# A helical minibinder against a Bacteroidales Rieske domain-containing protein

Let's begin with a tyrosine. It sits on a strand of our target, a Rieske domain-containing protein from Bacteroidales, among loops bearing both greasy and acidic side chains. Facing it is an 87-residue minibinder. Every structure and every effect on binding I describe comes from a prediction model, not from the bench.

Here is the target: MKRCLICLIALWATACTKVEEIRIPYRPVYLELDLAFEDRGLLELYSHRIYMPNDKTLLAIEKTGFGGVLVFHGMDIGFGAYQAYDAACPFEAKANTVVAVEDDIYAVCPVCGSRYDLTAGGIPAPGSASTYRLHRYNVQPAASSVGSKLIVGN

And the starting binder: SDERILRKMKIIVAAYKALMERIADMIEALRKNAGGSKEALAAIAALELAARNIRANVIDHLTSSINRIKSEKNRQKARKLLQEVQQ

In silico complex, binder last:
Amino acid sequence: MKRCLICLIALWATACTKVEEIRIPYRPVYLELDLAFEDRGLLELYSHRIYMPNDKTLLAIEKTGFGGVLVFHGMDIGFGAYQAYDAACPFEAKANTVVAVEDDIYAVCPVCGSRYDLTAGGIPAPGSASTYRLHRYNVQPAASSVGSKLIVGN
Amino acid sequence: SDERILRKMKIIVAAYKALMERIADMIEALRKNAGGSKEALAAIAALELAARNIRANVIDHLTSSINRIKSEKNRQKARKLLQEVQQ
């Protein structure tokens, strides 16, 4: 599976055929979101929540990646309405340099000022110092007929 | 507050319009550059379905937002924003 993904990415690469630089190191991500209760604020379109390691609402088994996890409720263009990213600025690439959401749809780095467009998968808006997008995590529904629970992972 | 709700509705409508324009551009490019290939036709159909689903979901969210607005004056402003998505 991972080898097939890498081969496909290489076929789409430029003339240099290189993999994009990995800015955000691997750290475990596991969040259980409950849209019917604890995380119901995410039901509103263009809402977000940032989960930091010191968040007292986290279960002991929950893990927040490198800088934290930003969950965004966007428009579903075929990849699901709920999207998740590492909260660390990929340009600064430091666990304690985390973005904050401005104007509902931009994740903004307080150090470099880069503005990551959450409606476009976290790509840096024009004028940003960063050429790197936010690091994405998987979001999938939990096995439930109601569909009120989501799992964020890597 | 009514003002916060209206502000978010304006952001959603603007983003919706930009997204619909991008989808229309992708469909046009697929028709011009890949013509009648099976893969291109399937991609166009998927984009058209996504556009319809996005519109329906946005209308639902805007309608719900209107119901949370307290002032009738502000409701009329919100209805105008909804109309921009419906037409």

That tyrosine is the target's Tyr46. From the binder's first helix, Ile11, Ile12 and Ala15 lean on it, Arg7 and Lys8 pair with nearby acidic residues, and Leu19 meets the target's Met75 and Ile77. From the second helix, Ile54 touches the target's Asp76, and His61 its Glu44 and Leu45. Each mutant is built from, and compared with, the best design so far, which I call the parent sequence.

1. If the binder is given tyrosine in place of Arg4 and leucine in place of Val58, it is predicted to bind far less strongly. Arg4 had no steady partner, and the tyrosine only grazes the target's Glu44. Val58 brushed the target's Leu45 and Met75; leucine brushes just Met75. The binder's Ile54 also loses the target's Asp76, but these small changes hardly explain so large a drop.

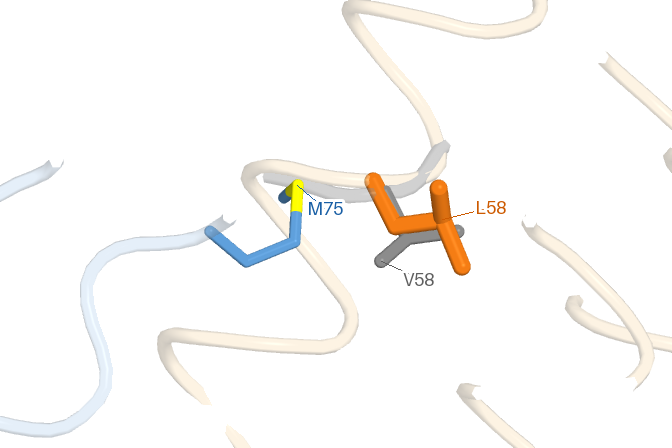
Leucine in place of Val58 near the target's Met75, with the old side chain gray, the new one orange and target residues blue. These views use one predicted model apiece and draw its polar contacts as dashes; the description keeps to bonds found in a majority of the models.

2. Glutamate in place of Arg4 and methionine in place of Ile12 on the binder: predicted binding is far below the parent sequence. Ile12 rested against the target's Leu45 and Tyr46, but the mutant cannot be placed reliably. Negative charge may be unwelcome near this acidic site, or flexible methionine may fit less snugly.

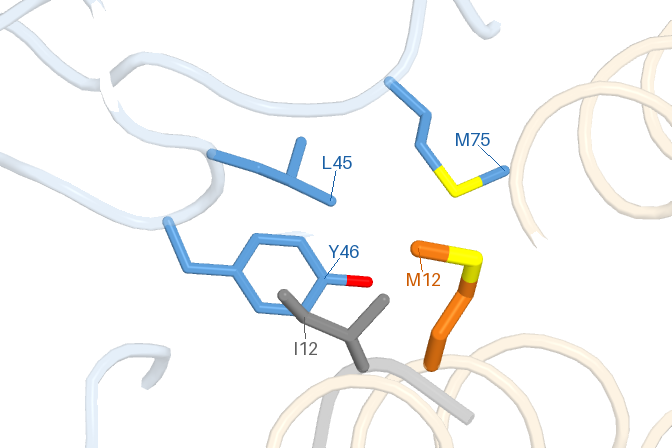
Methionine in place of Ile12, with the target's Leu45, Tyr46 and Met75.

3. The way I see it, phenylalanine in place of both Tyr16 and Leu19 on the binder is a large loss for predicted binding. Tyr16 skimmed the target's Met75, while Leu19 lay against Met75 and Ile77. One swap removes a hydroxyl and the other adds bulk, but without a trustworthy model of the complex I cannot say which matters.

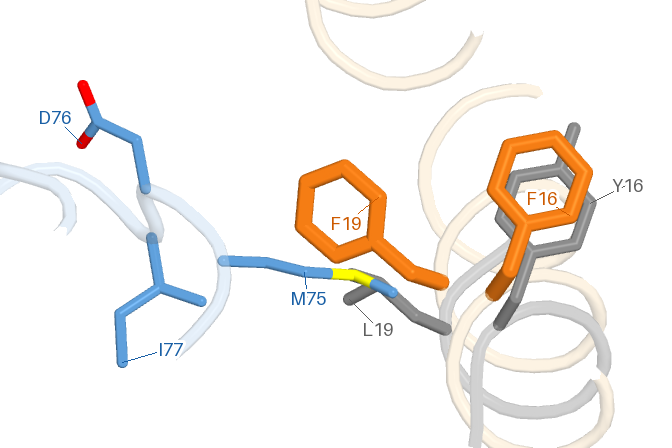
Phenylalanines in place of Tyr16 and Leu19, with the target's Met75, Asp76 and Ile77.

4. With tryptophan in place of Ala15 and asparagine in place of Ile54 on the binder, computed affinity falls sharply. Ala15 sat against the target's Tyr46 and Ile54 against its Asp76; now no dependable arrangement emerges. Tryptophan may be too big for the space beside the tyrosine, though losing the hydrophobic isoleucine could also contribute.

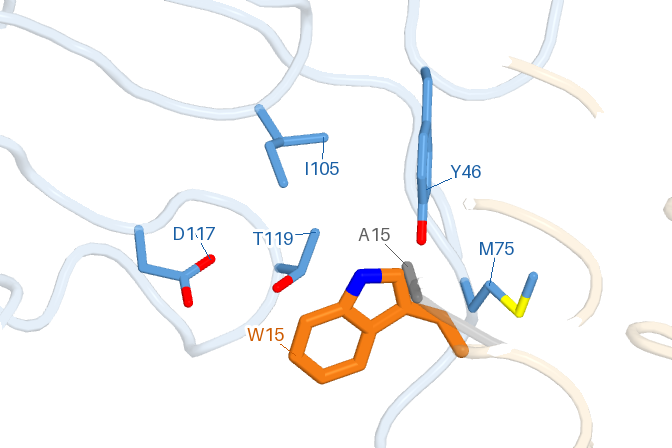
Tryptophan in place of Ala15, with the target's Tyr46, Met75, Ile105 and Thr119.

5. When the binder takes isoleucine in place of His61, its hold on the target is expected to weaken greatly. Histidine touched the target's Glu44 and Leu45, and isoleucine keeps only Leu45. The binder shifts, its Lys8 no longer lying against the target's Asp104, nor its Ile54 against Asp76. I infer that a branched, nonpolar side chain sits poorly beside this charged edge.

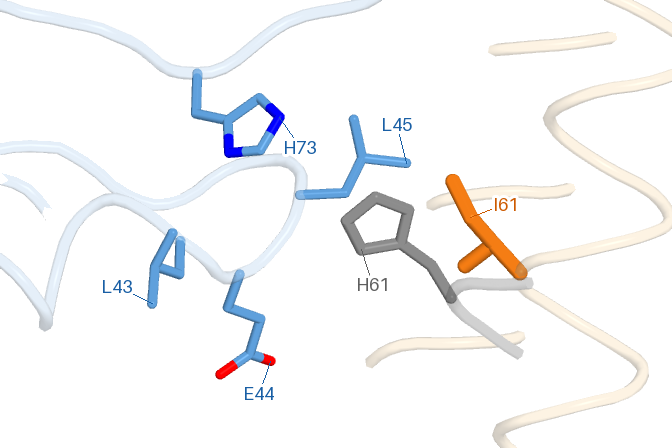
Isoleucine in place of His61, with the target's Leu43, Glu44, Leu45 and His73.

6. Introduced into the binder, asparagine in place of His61 gives a predicted affinity that is improved. Like isoleucine, it touches only the target's Leu45, so the contacts alone do not explain the difference. Perhaps a compact polar amide fits here while remaining comfortable in water. Asn61 is carried forward in the parent sequence.

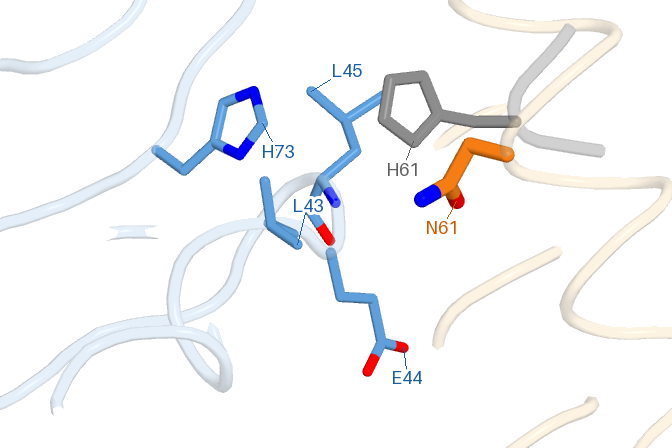
Asparagine in place of His61, with the target's Leu43, Glu44, Leu45 and His73.

7. If the binder is given glutamate in place of Ile54, it is predicted to bind less strongly. In the current parent sequence, isoleucine lies against the target's Asp76 and Ile77. Glutamate instead meets Met75 and hydrogen-bonds to the Asp76 backbone. That bond probably cannot repay the cost of bringing a negative charge near an aspartate and giving up hydrophobic contact.

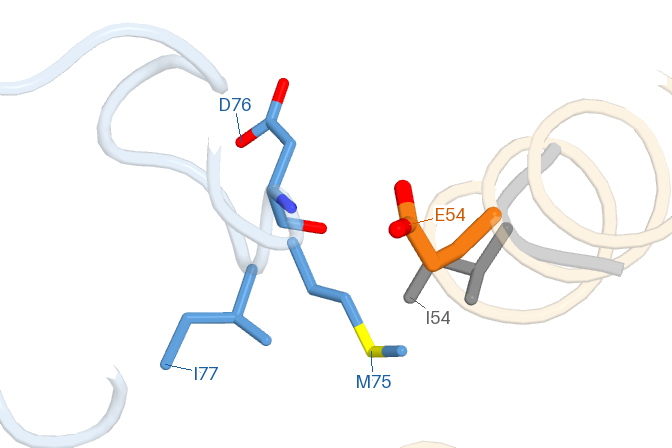
Glutamate in place of Ile54, with the target's Met75, Asp76 and Ile77.

8. Phenylalanine in place of Ile11 and glutamine in place of Asn61 on the binder: modelled binding is down steeply. Ile11 nestled against the target's Tyr46 and Ile105, and Asn61 against Leu45, but the mutant's position is too uncertain to read. Both swaps enlarge a contacting side chain, so crowding at either is plausible.

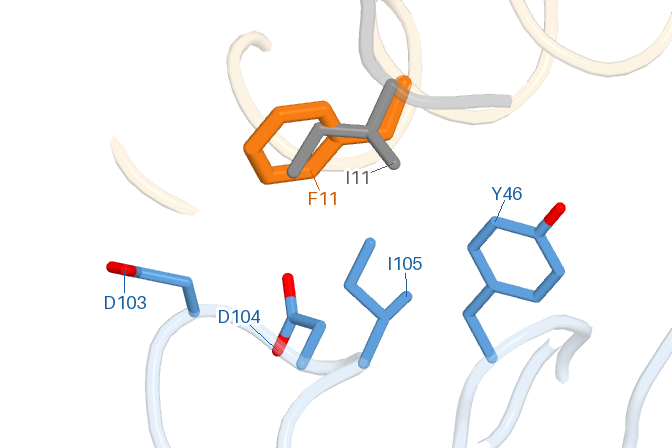
Phenylalanine in place of Ile11, with the target's Tyr46, Asp103, Asp104 and Ile105.

9. As I read it, phenylalanine in place of Leu19 and alanine in place of Ile54 on the binder make a heavy loss for predicted binding. The ring keeps leucine's partners, the target's Met75 and Ile77, while alanine trades Asp76 and Ile77 for Met75. The binder moves, parting its Ile11 from the target's Tyr46 and breaking its Arg68 salt bridge to the target's Glu44. Adding bulk on one helix while removing it from the other may tilt the binding face.

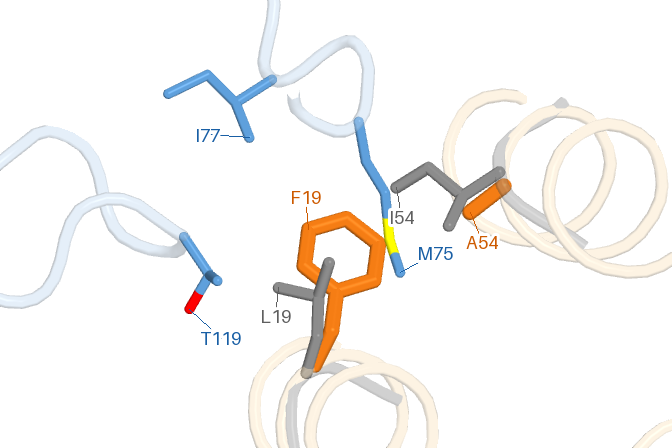
Phenylalanine in place of Leu19 and alanine in place of Ile54, with the target's Met75, Ile77 and Thr119.

10. With glutamate in place of Lys8 and leucine in place of Ala15 on the binder, computed affinity drops far below the parent sequence. Lys8 formed salt bridges with the target's Glu44 and Asp104 and a hydrogen bond to the backbone of Tyr46, the residue Ala15 also touched. The model finds no convincing placement for the mutant. Charge repulsion is my leading suspicion, although leucine may share the blame.

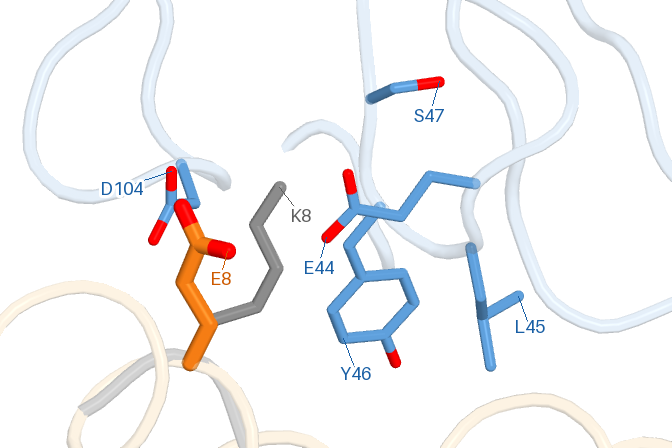
Glutamate in place of Lys8, with the target's Glu44, Tyr46 and Asp104.

11. When the binder takes isoleucine in place of Lys8 and valine in place of Ala15, its grip is expected to weaken considerably. Isoleucine still touches the target's Tyr46 and Asp104, but cannot make lysine's polar bonds. Valine meets the target's Met75 instead of Tyr46, and the binder's Ile54 loses Asp76. The binder's Arg4 and Arg7 gain salt bridges to the target's Asp104, and Ile12 reaches Met75, apparently without making up the difference.

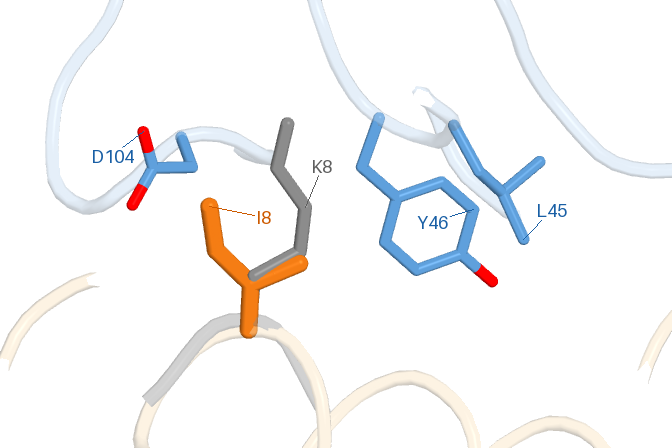
Isoleucine in place of Lys8, with the target's Leu45, Tyr46 and Asp104.

12. Introduced into the binder, histidine in place of Leu19 and isoleucine in place of Ala50 give a higher predicted affinity. Histidine keeps leucine's contacts with the target's Met75 and Ile77. Alanine had no steady partner, whereas isoleucine reaches the target's Ile77 and Gly78. The binder's Ile54 and Val58 also settle against Met75. Fuller coverage of this largely hydrophobic loop may explain the gain, though I cannot credit either swap alone. Both join the parent sequence.

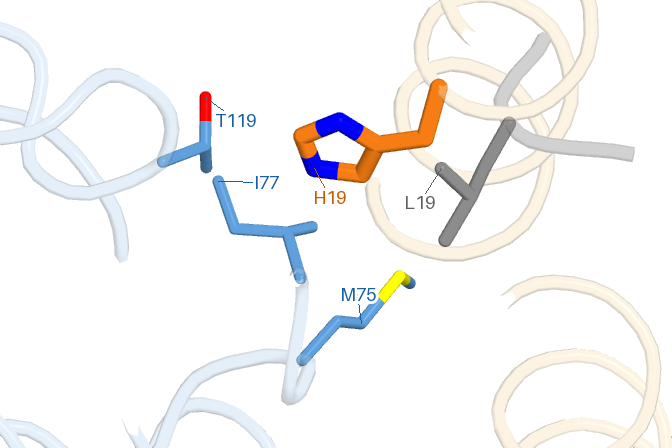
Histidine in place of Leu19, with the target's Met75, Ile77 and Thr119.

13. If the binder is given histidine in place of Ala15 and leucine in place of Ile54, it is predicted to bind more strongly. Alanine merely touched the target's Tyr46; histidine hydrogen-bonds to it and also reaches Met75 and Thr119. Leucine keeps Met75 but lets go of Asp76 and Ile77. The binder's Ile12 gains the target's Met75, while Val58 loses it and Ile11 loses Ile105. A modest polar ring plausibly suits this spot, though leucine may help too. Both swaps are carried forward.

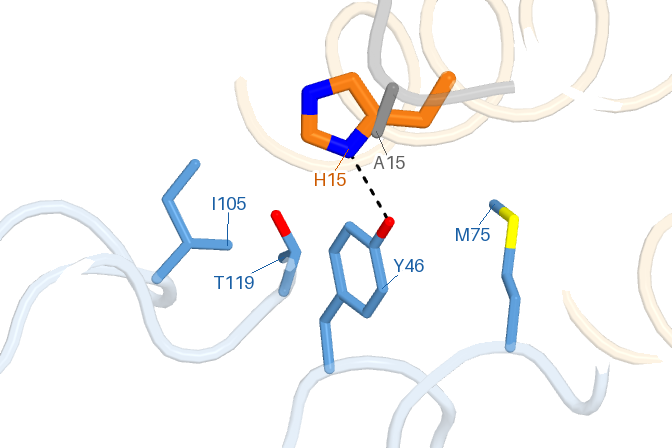
Histidine in place of Ala15, with the target's Tyr46, Met75, Ile105 and Thr119.

14. Arginine in place of His15 and methionine in place of Ile50 on the binder: predicted binding is down against the parent sequence. Arginine still touches the target's Tyr46, hydrogen-bonds to Tyr106 and Thr119, and forms a salt bridge with Asp117, but lacks histidine's Tyr46 hydrogen bond and Met75 contact. Methionine keeps the target's Ile77 and drops Gly78. The binder's Ile11, Tyr16 and Val58 gain contacts too, so a busier interface need not score better; exposed polar bonds may earn little against water.

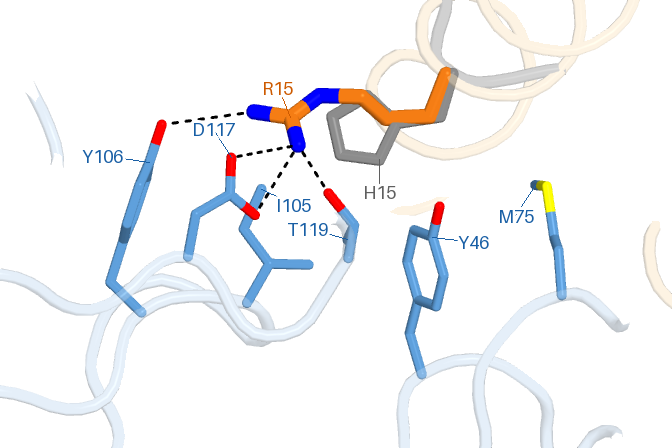
Arginine in place of His15, with the target's Tyr46, Tyr106, Asp117 and Thr119.

15. The way I see it, tryptophan in place of His15 and phenylalanine in place of Asn61 on the binder are a major loss for predicted binding. Histidine engaged the target's Tyr46, Met75 and Thr119, and asparagine its Leu45; the mutant has no credible docked position. Both rings may be oversized. This echoes the earlier tryptophan mutant, although neither tests that swap alone.

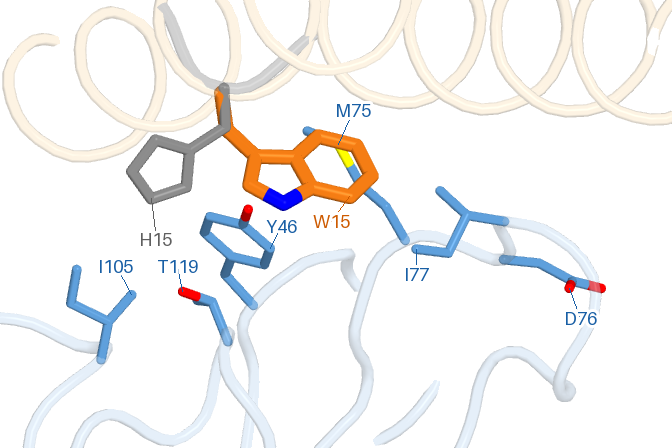
Tryptophan in place of His15, with the target's Tyr46, Met75 and Thr119.

16. With methionine in place of Ile12 and alanine in place of Ile50 on the binder, computed affinity is greatly decreased. Methionine retains the target's Leu45, Tyr46 and Met75, but alanine only skims the loop where isoleucine held Ile77 and Gly78. The target's Tyr46 also loses its backbone hydrogen bond from the binder's Lys8 and its contact with Ile11. Either swap could be responsible, and keeping the same neighbors may not mean keeping the same fit.

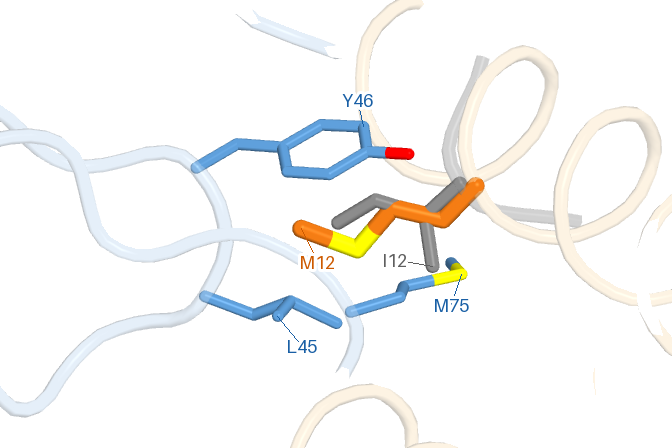
Methionine in place of Ile12, with the target's Leu45, Tyr46 and Met75.

17. When the binder takes methionine in place of Lys8 and asparagine in place of Leu54, binding is expected to weaken sharply. Methionine stays against the target's Tyr46 and Asp104 but forfeits the Glu44 salt bridge and Tyr46 backbone bond. Asparagine keeps the target's Met75 and adds a hydrogen bond to the Asp76 backbone. Elsewhere, the binder's Asn57 bonds to the target's His73, but Ile11, Ile12 and Ile50 lose the target's Tyr46, Met75 and Ile77, respectively. The new bonds seem poor compensation for the lost charge and hydrophobic contact.

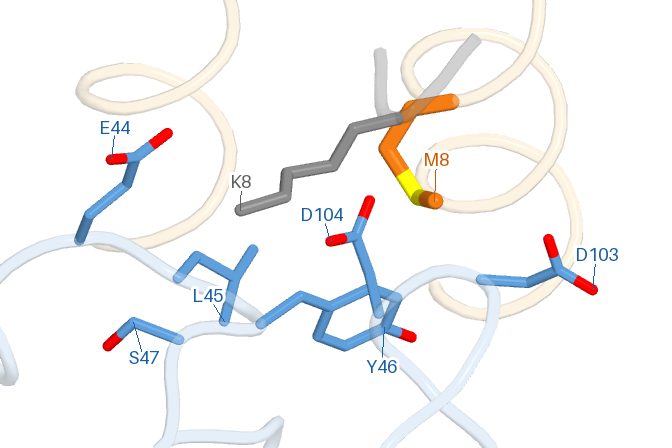
Methionine in place of Lys8, with the target's Glu44, Tyr46 and Asp104.

The best design overall is mutant 13, carrying His15, His19, Ile50, Leu54 and Asn61. Its interface is modelled with confidence, and it is predicted to bind far better than the starting binder.

Its sequence: SDERILRKMKIIVAHYKAHMERIADMIEALRKNAGGSKEALAAIAALELIARNLRANVIDNLTSSINRIKSEKNRQKARKLLQEVQQ

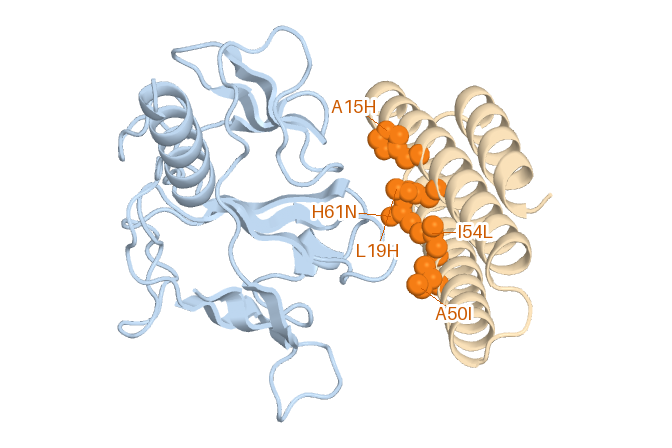
The final complex, with the target pale blue, the binder pale orange and side chains that differ from the start as orange spheres.

So what does this target want? The predictions favor surrounding its Tyr46: isoleucines at binder positions 11 and 12, a hydrogen-bonding histidine at 15, and lysine at 8, which bonds to the tyrosine's backbone and, like the binder's Arg68, pairs with the target's Glu44. Along the target's loop from Met75 to Gly78, they favor histidine at binder position 19 and branched hydrophobic side chains at 50 and 54. Beside the target's Leu45, they favor a small, polar asparagine at binder position 61.

They discourage glutamate at binder position 54 and isoleucine at 61, each tested alone. Less certainly, since these swaps came in pairs, they argue against removing the positive charge at 8, shrinking 50 or 54, using methionine at 12, or putting phenylalanine or tryptophan at 11, 15, 19 or 61. Above all, they favor keeping the contacts around the target's Tyr46 and its methionine loop over trading them for extra polar bonds.